Q: Which surface of the target does the binder cover? The target is a bacterial RelE/StbE family addiction module toxin: MIKSFADSETEKIWKGYKSSKLPPEIHKRAFAKLLIINSAEKEDDLRIPPGNKFEHLLGDLKDYYSIRINNQWRIQFKFLNNEAYEVQIVDYH
The binder is a nanobody, starting as: QVQLVESGGGLVQPGGSLRLSCVDSRSSDEIAIRNWYRQAPGKERELVAALEPLYFPDYADSVKGRFTISRDNAKNTVYLQMRDLKPEDTAVYYCNLLLFRGKGESPWGQGTQVTVSS

A: It covers a helix face running from the target's Lys28 to Ser39, with basic and hydrophobic side chains, and reaches the following stretch around Glu41, Pro49 and Gly51. Nanobody residues are numbered sequentially along the chain. All structures here are models, and every binding outcome is predicted from them, not measured. Each design is compared with the best so far, called the working design.

Q: What does I33P in CDR1 do?

A: It is predicted to impair binding severely. The binder's Ile33 rests against the target's Pro49, and with proline no reliable binding arrangement emerges. Proline may cost that hydrophobic contact or distort the backbone.

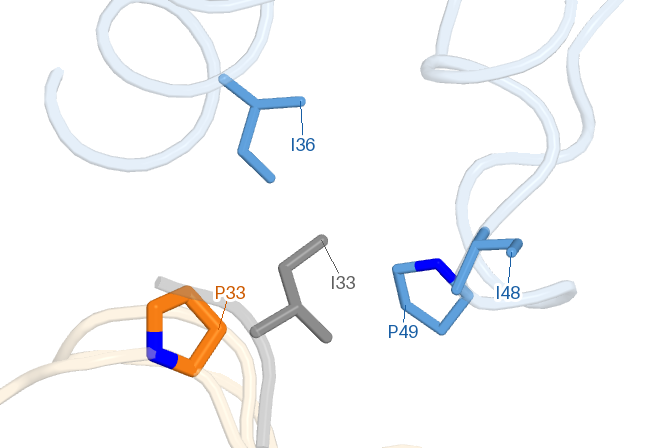
I33P is overlaid on the earlier design's pose near target Ile36, Ile48 and Pro49, with the old side chain gray, the new orange and target residues blue. The close-ups each come from a single predicted structure, whose polar contacts are dashed; the text goes by what most predictions agree on, which may be fewer bonds.

Q: And F100N in CDR3?

A: Computed binding hardly moves. The binder's Phe100 lies against the target's Ile36 and Ser39, whereas asparagine hydrogen-bonds to Ser39. The polar contact may offset the lost packing. Phe100 stays.

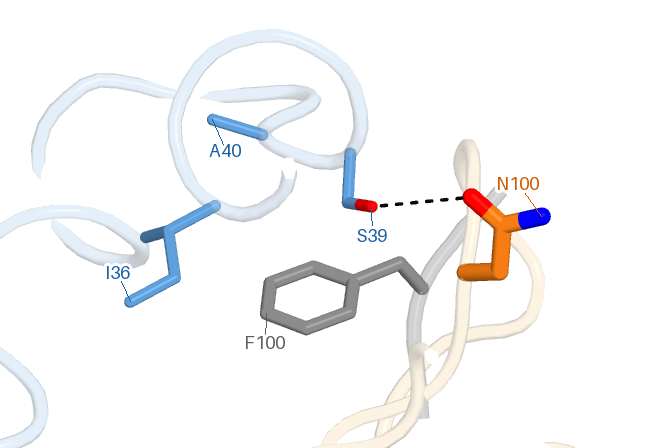
F100N is shown with target Ile36, Ser39 and Ala40.

Q: How does E52Y in CDR2 fare?

A: It ranks worse. The binder's Glu52 forms salt bridges with the target's Arg29 and Lys33. Tyrosine leans on Lys33 and Ile36 and hydrogen-bonds to the Gly51 backbone, but cannot pair charges, which probably matters. The binder's Asp58 also loses its hold on target Pro49 and Gly51.

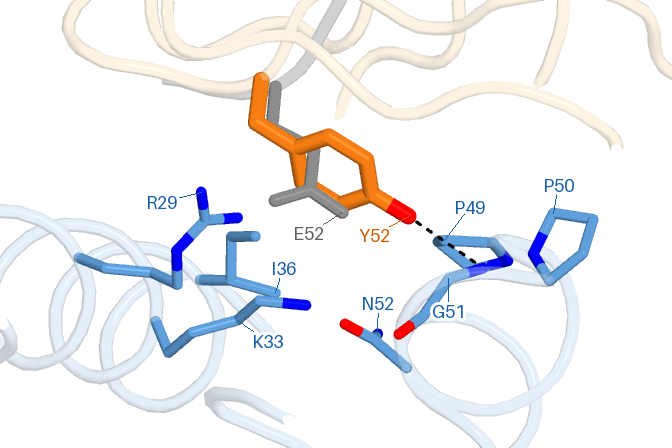
E52Y is shown with target Arg29, Lys33, Ile36, Pro49 and Gly51.

Q: What about E105N in CDR3?

A: It is predicted to be tolerated, without gain. The binder's Glu105 only grazes the target's Ile48 and asparagine makes no lasting contact, so little seems at stake.

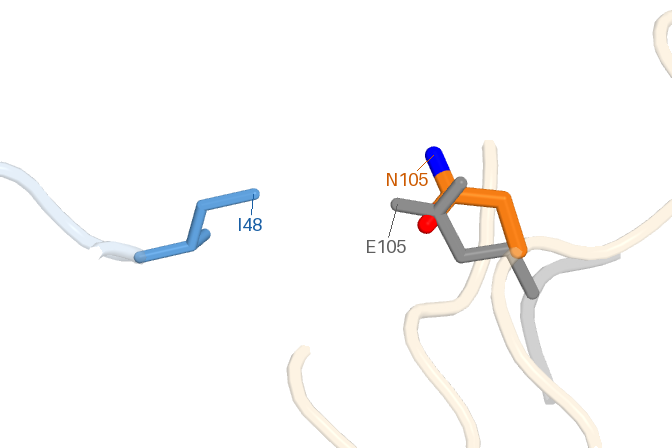
E105N is shown beside target Ile48.

Q: And G102S, in the same loop?

A: The design ranks about level. The backbone of the binder's Gly102 hydrogen-bonds to the target's Glu41. Serine loses that bond, which suggests it is dispensable.

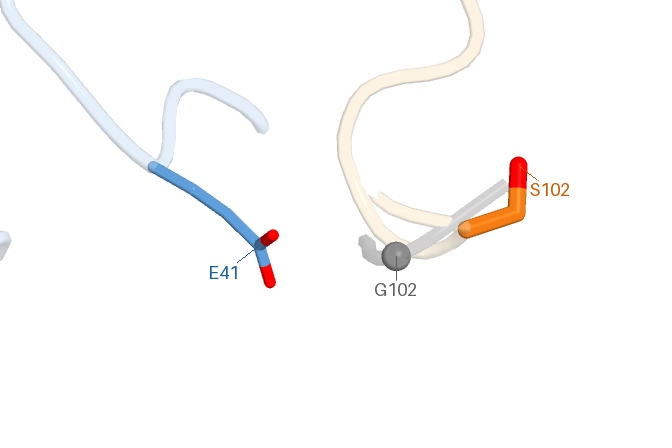
G102S is shown beside target Glu41.

Q: What happens with L98K in CDR3?

A: Computed binding is essentially unchanged. The binder's Leu98 brushes the target's Asp45 and Ile48, while lysine forms a salt bridge with Asp45. The cost of drawing charged groups out of water may cancel the benefit.

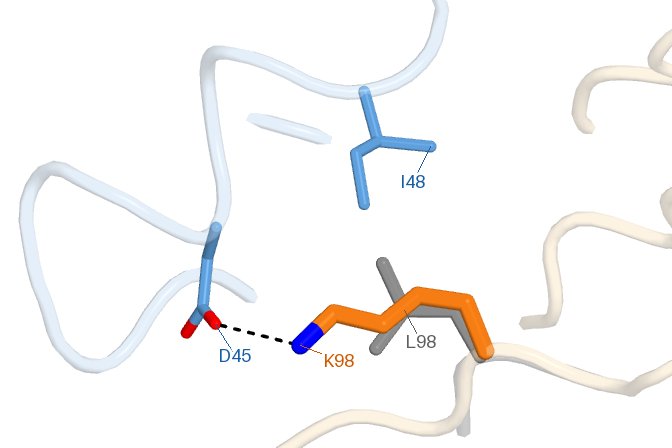
L98K is shown with target Asp45 and Ile48.

Q: Back in CDR2, what does E52R do?

A: It is predicted to be highly damaging, and the binder finds no dependable placement. Arginine puts a positive charge where glutamate pairs with the target's Arg29 and Lys33, so repulsion is a likely cause.

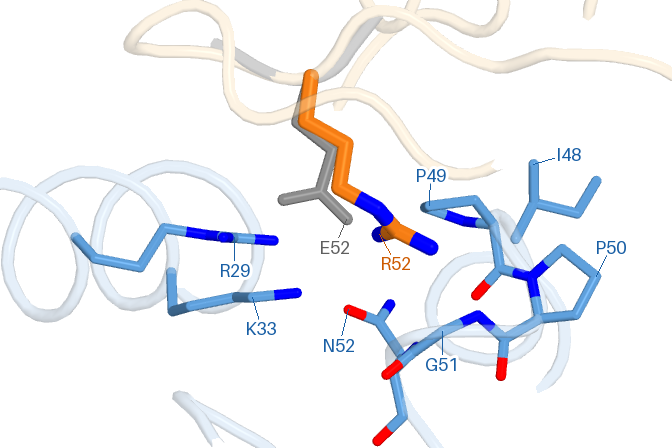
E52R is overlaid on the earlier design's pose near target Arg29, Lys33 and Pro49.

Q: And E52D?

A: It is expected to hurt, and the modeled complex becomes uncertain. Aspartate keeps the charge but is one carbon shorter, perhaps too short to bridge the target's Arg29 and Lys33.

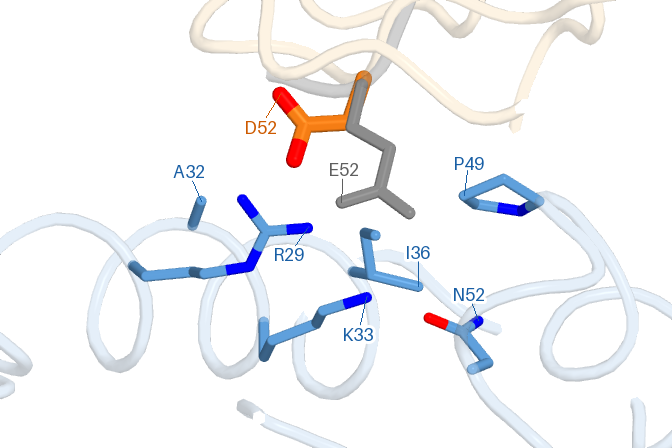
E52D is shown with target Arg29, Lys33, Ile36 and Pro49.

Q: How does E105D compare?

A: No real change in binding is predicted. Like asparagine, aspartate gives up the faint touch on the target's Ile48, again suggesting a peripheral position.

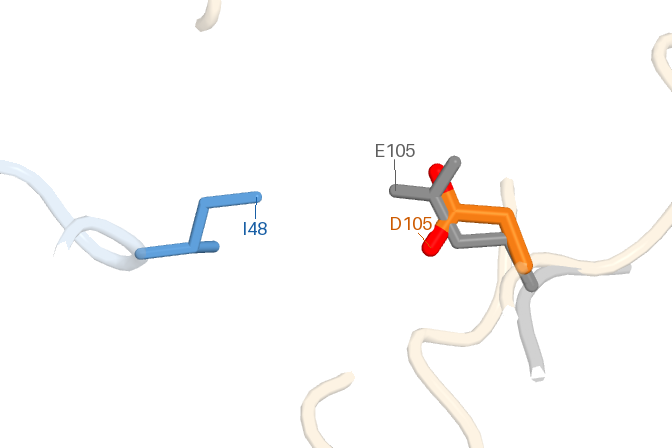
E105D is shown beside target Ile48.

Q: What about P53V in CDR2?

A: Computed binding goes down. The binder's Pro53 nestles against the target's Leu35 and Ile36, and the valine design has no trustworthy placement. Valine is also hydrophobic, so proline's shape or its restraint on the loop may be what counts.

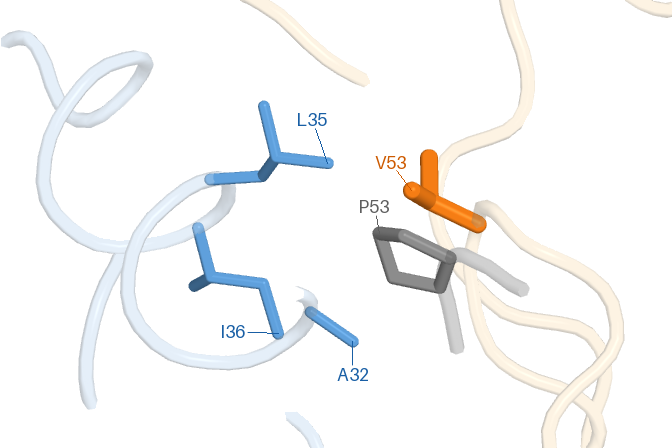
P53V is shown with target Ala32, Leu35 and Ile36.

Q: What comes of L54E/L98I/G102Y, spanning CDR2 and CDR3?

A: The combination ranks far worse, with no well-defined complex. Glutamate replaces a leucine that lies against the target's Lys28 and Ala32, possibly putting charge on a spot suited to hydrophobic contact. The CDR3 substitutions could also be responsible, so no single one can be blamed.

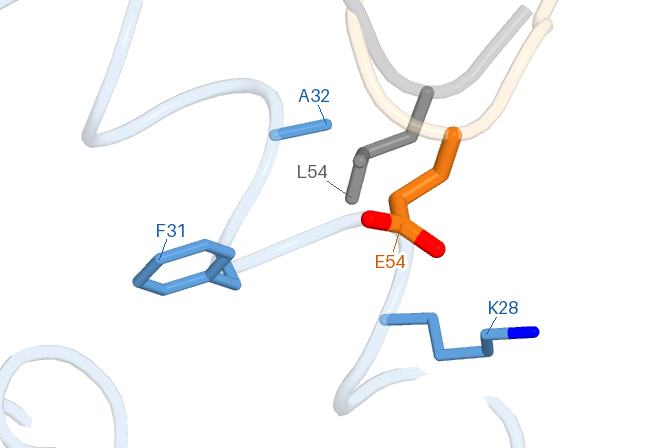
L54E is shown with target Lys28, Phe31 and Ala32.

Q: And L98N alone?

A: It is predicted to be neutral. Asparagine sits against the target's Ile48. Leucine, lysine and asparagine all rank alike here, so the binder's position 98 appears permissive.

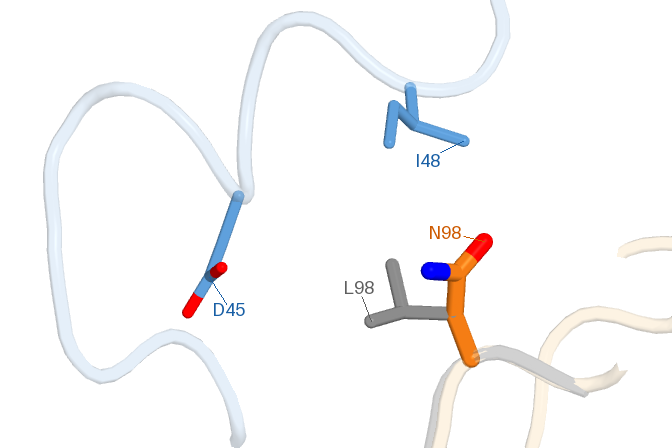
L98N is shown with target Asp45 and Ile48.

Q: What does E52W do?

A: It is expected to hurt badly, and the binder has no settled position. Tryptophan cannot form glutamate's salt bridges with the target's Arg29 and Lys33, and its bulk may crowd the site. The starting sequence remains the working design.

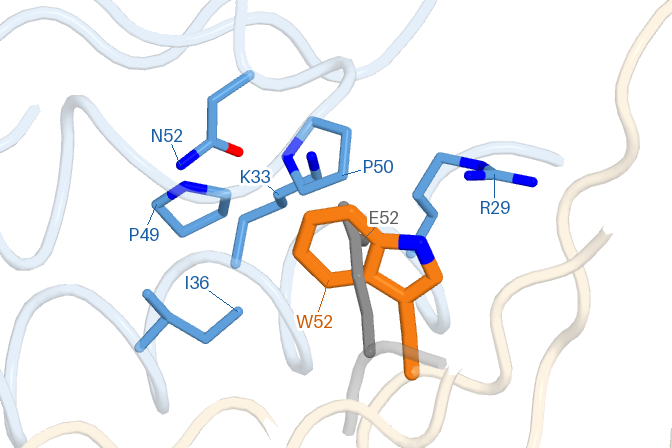
E52W is shown with target Arg29, Lys33, Ile36 and Pro49.

Q: How about I31Y/F100L/G102P, across CDR1 and CDR3?

A: This is predicted to improve binding and becomes the working design. The binder's Ile31 only skims the target's Leu35 and Ser39, whereas tyrosine settles against target Phe31 and Leu35. The binder's Leu100 keeps the contacts with target Ile36 and Ser39 and adds Leu35. Its Pro102 has no persistent contact, so the bond to target Glu41 goes.

The whole binder shifts. Its Lys103 gains a salt bridge with target Asp45, while its Ala50 leaves target Pro49 and its Leu54 leaves target Ala32. Fuller hydrophobic coverage of the helix may explain the gain, but no substitution can be credited alone.

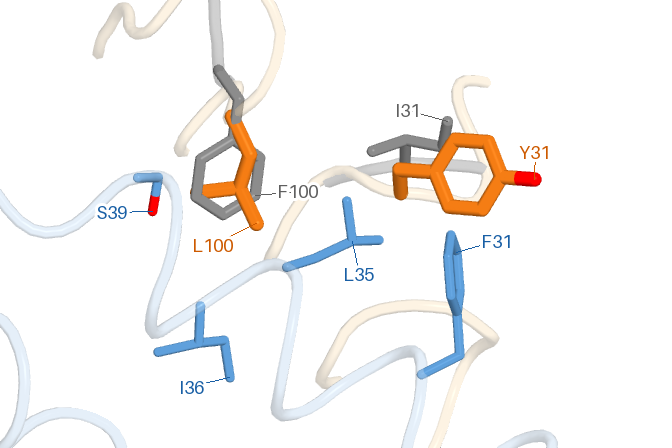
F100L and I31Y are shown with target Phe31, Leu35, Ile36 and Ser39, with the old binder overlaid on the new pose.

Q: On that background, what does Y59W in CDR2 do?

A: It ranks much the same. The binder's Tyr59 has no stable contact, and tryptophan merely grazes the target's Pro50, so the larger ring seems to add little. Tyr59 stays.

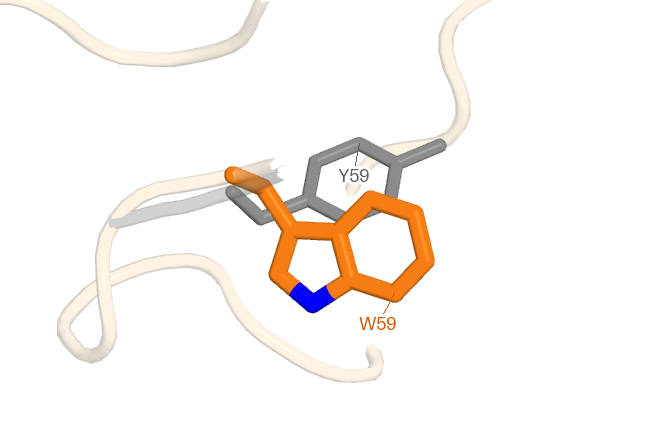
Y59W is shown with no target residue close enough to draw.

Q: And K103R in CDR3?

A: Computed binding goes up, and the substitution joins the working design. The binder's Lys103 contacts the target's Glu41 and forms a salt bridge with Asp45. Arginine keeps these and adds hydrogen bonds to the side chain and backbone of target Ser39. Its broad guanidinium group can serve several partners at once, which plausibly explains the advantage. The binder's Ala50 and Pro53 also regain contact with target Pro49 and Leu35, respectively.

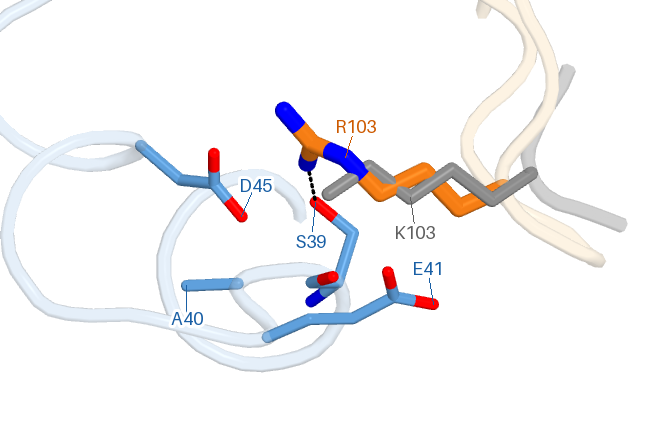
K103R is shown with target Ser39, Ala40, Glu41 and Asp45.

Q: What about E52G/Y59F/L100I, in CDR2 and CDR3?

A: Together they are predicted to impair binding greatly. Glycine loses the salt bridges to the target's Arg29 and Lys33, phenylalanine stays marginal near Pro50 and Gly51, and isoleucine keeps Leu35 and Ser39 but loses Ile36. The binder's Tyr31 also slips off target Phe31. The other position 52 designs make the missing glutamate the main suspect, though this design does not isolate it.

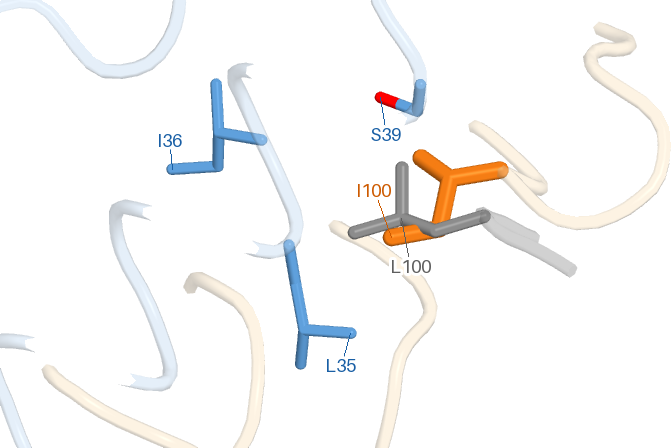
L100I is shown with target Leu35, Ile36 and Ser39.

Q: And E52D/P53A/F56L, all in CDR2?

A: Computed binding falls sharply. Aspartate and alanine make no sustained contact, giving up the salt bridges and proline's fit against the target's Ala32, Leu35 and Ile36. The binder's Phe56 covers target Lys28, Arg29 and Ala32, but leucine reaches only Arg29. A new salt bridge from binder Glu30 to target Lys28 does not appear to compensate. Shortening these side chains probably loosens the loop's grip, though their separate shares are unknown.

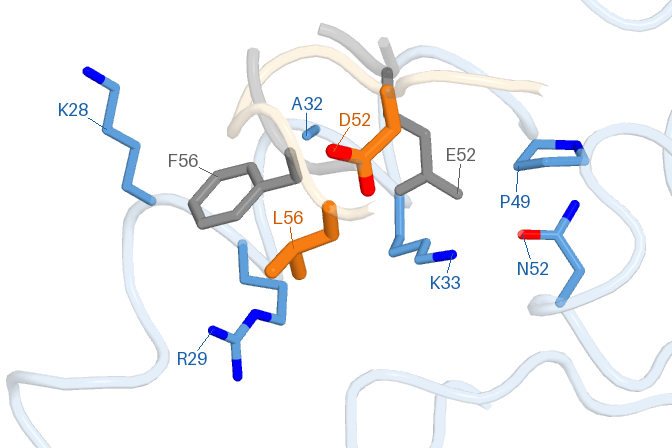
F56L and E52D are shown with target Lys28, Arg29, Ala32, Lys33 and Pro49.

Q: What does L54F in CDR2 do?

A: It is predicted to be advantageous and is carried forward. The binder's Leu54 lies against the target's Lys28, and phenylalanine keeps that contact while reaching target Phe31. Packing between the aromatic rings likely outweighs the contacts lost between binder Pro53 and target Ile36, and between binder Phe56 and target Ala32.

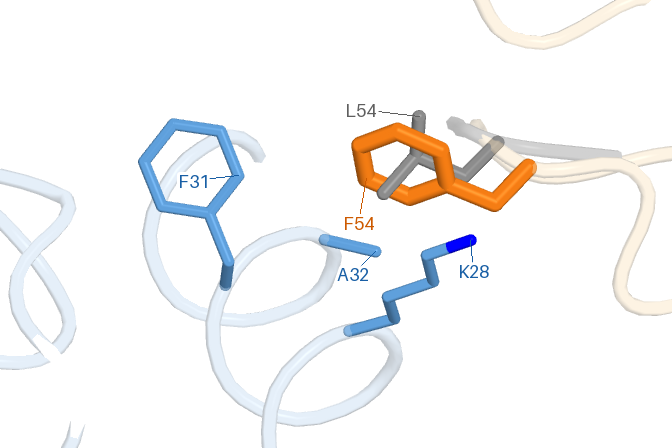
L54F is shown with target Lys28, Phe31 and Ala32.

Q: Which design is best overall?

A: The one carrying I31Y/L54F/F100L/G102P/K103R. It ranks far better than the start, and its interface is modeled with confidence. Its sequence is: QVQLVESGGGLVQPGGSLRLSCVDSRSSDEYAIRNWYRQAPGKERELVAALEPFYFPDYADSVKGRFTISRDNAKNTVYLQMRDLKPEDTAVYYCNLLLLRPRGESPWGQGTQVTVSS

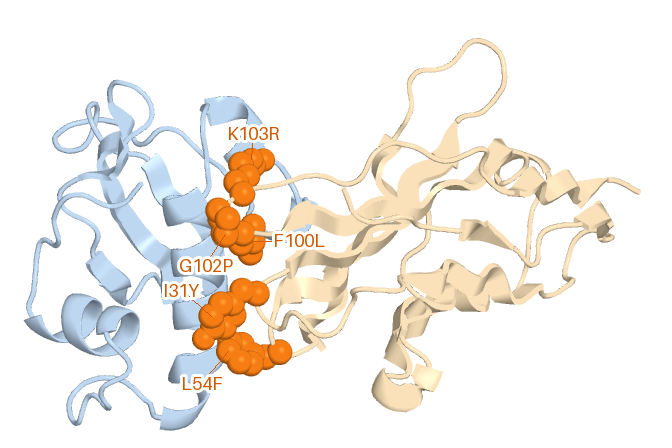
The final complex is shown with the target pale blue, the binder pale orange and the side chains that differ from the start as orange spheres.

Q: So what does this target want from a binder?

A: The predictions favor hydrophobic coverage of the helix, with well-placed charges alongside. The binder's aromatic Tyr31, Phe54 and Phe56 cover the target's Lys28, Arg29, Phe31 and Leu35, while its Pro53 and Leu100 fit against target Ala32, Leu35 and Ser39. Glutamate at binder position 52 has the charge and reach for target Arg29 and Lys33, and arginine at 103 ties together target Ser39, Glu41 and Asp45. The binder's Ile33, framework Leu47, Ala50 and Asp58 surround target Pro49, with Asp58 also bonding to the Gly51 backbone.

Binder positions 59, 98, 102 and 105 look tolerant of the single substitutions tried. The predictions argue against replacing Glu52, even with aspartate, putting proline at 33, exchanging Pro53 for valine, or shrinking several CDR2 contact residues together.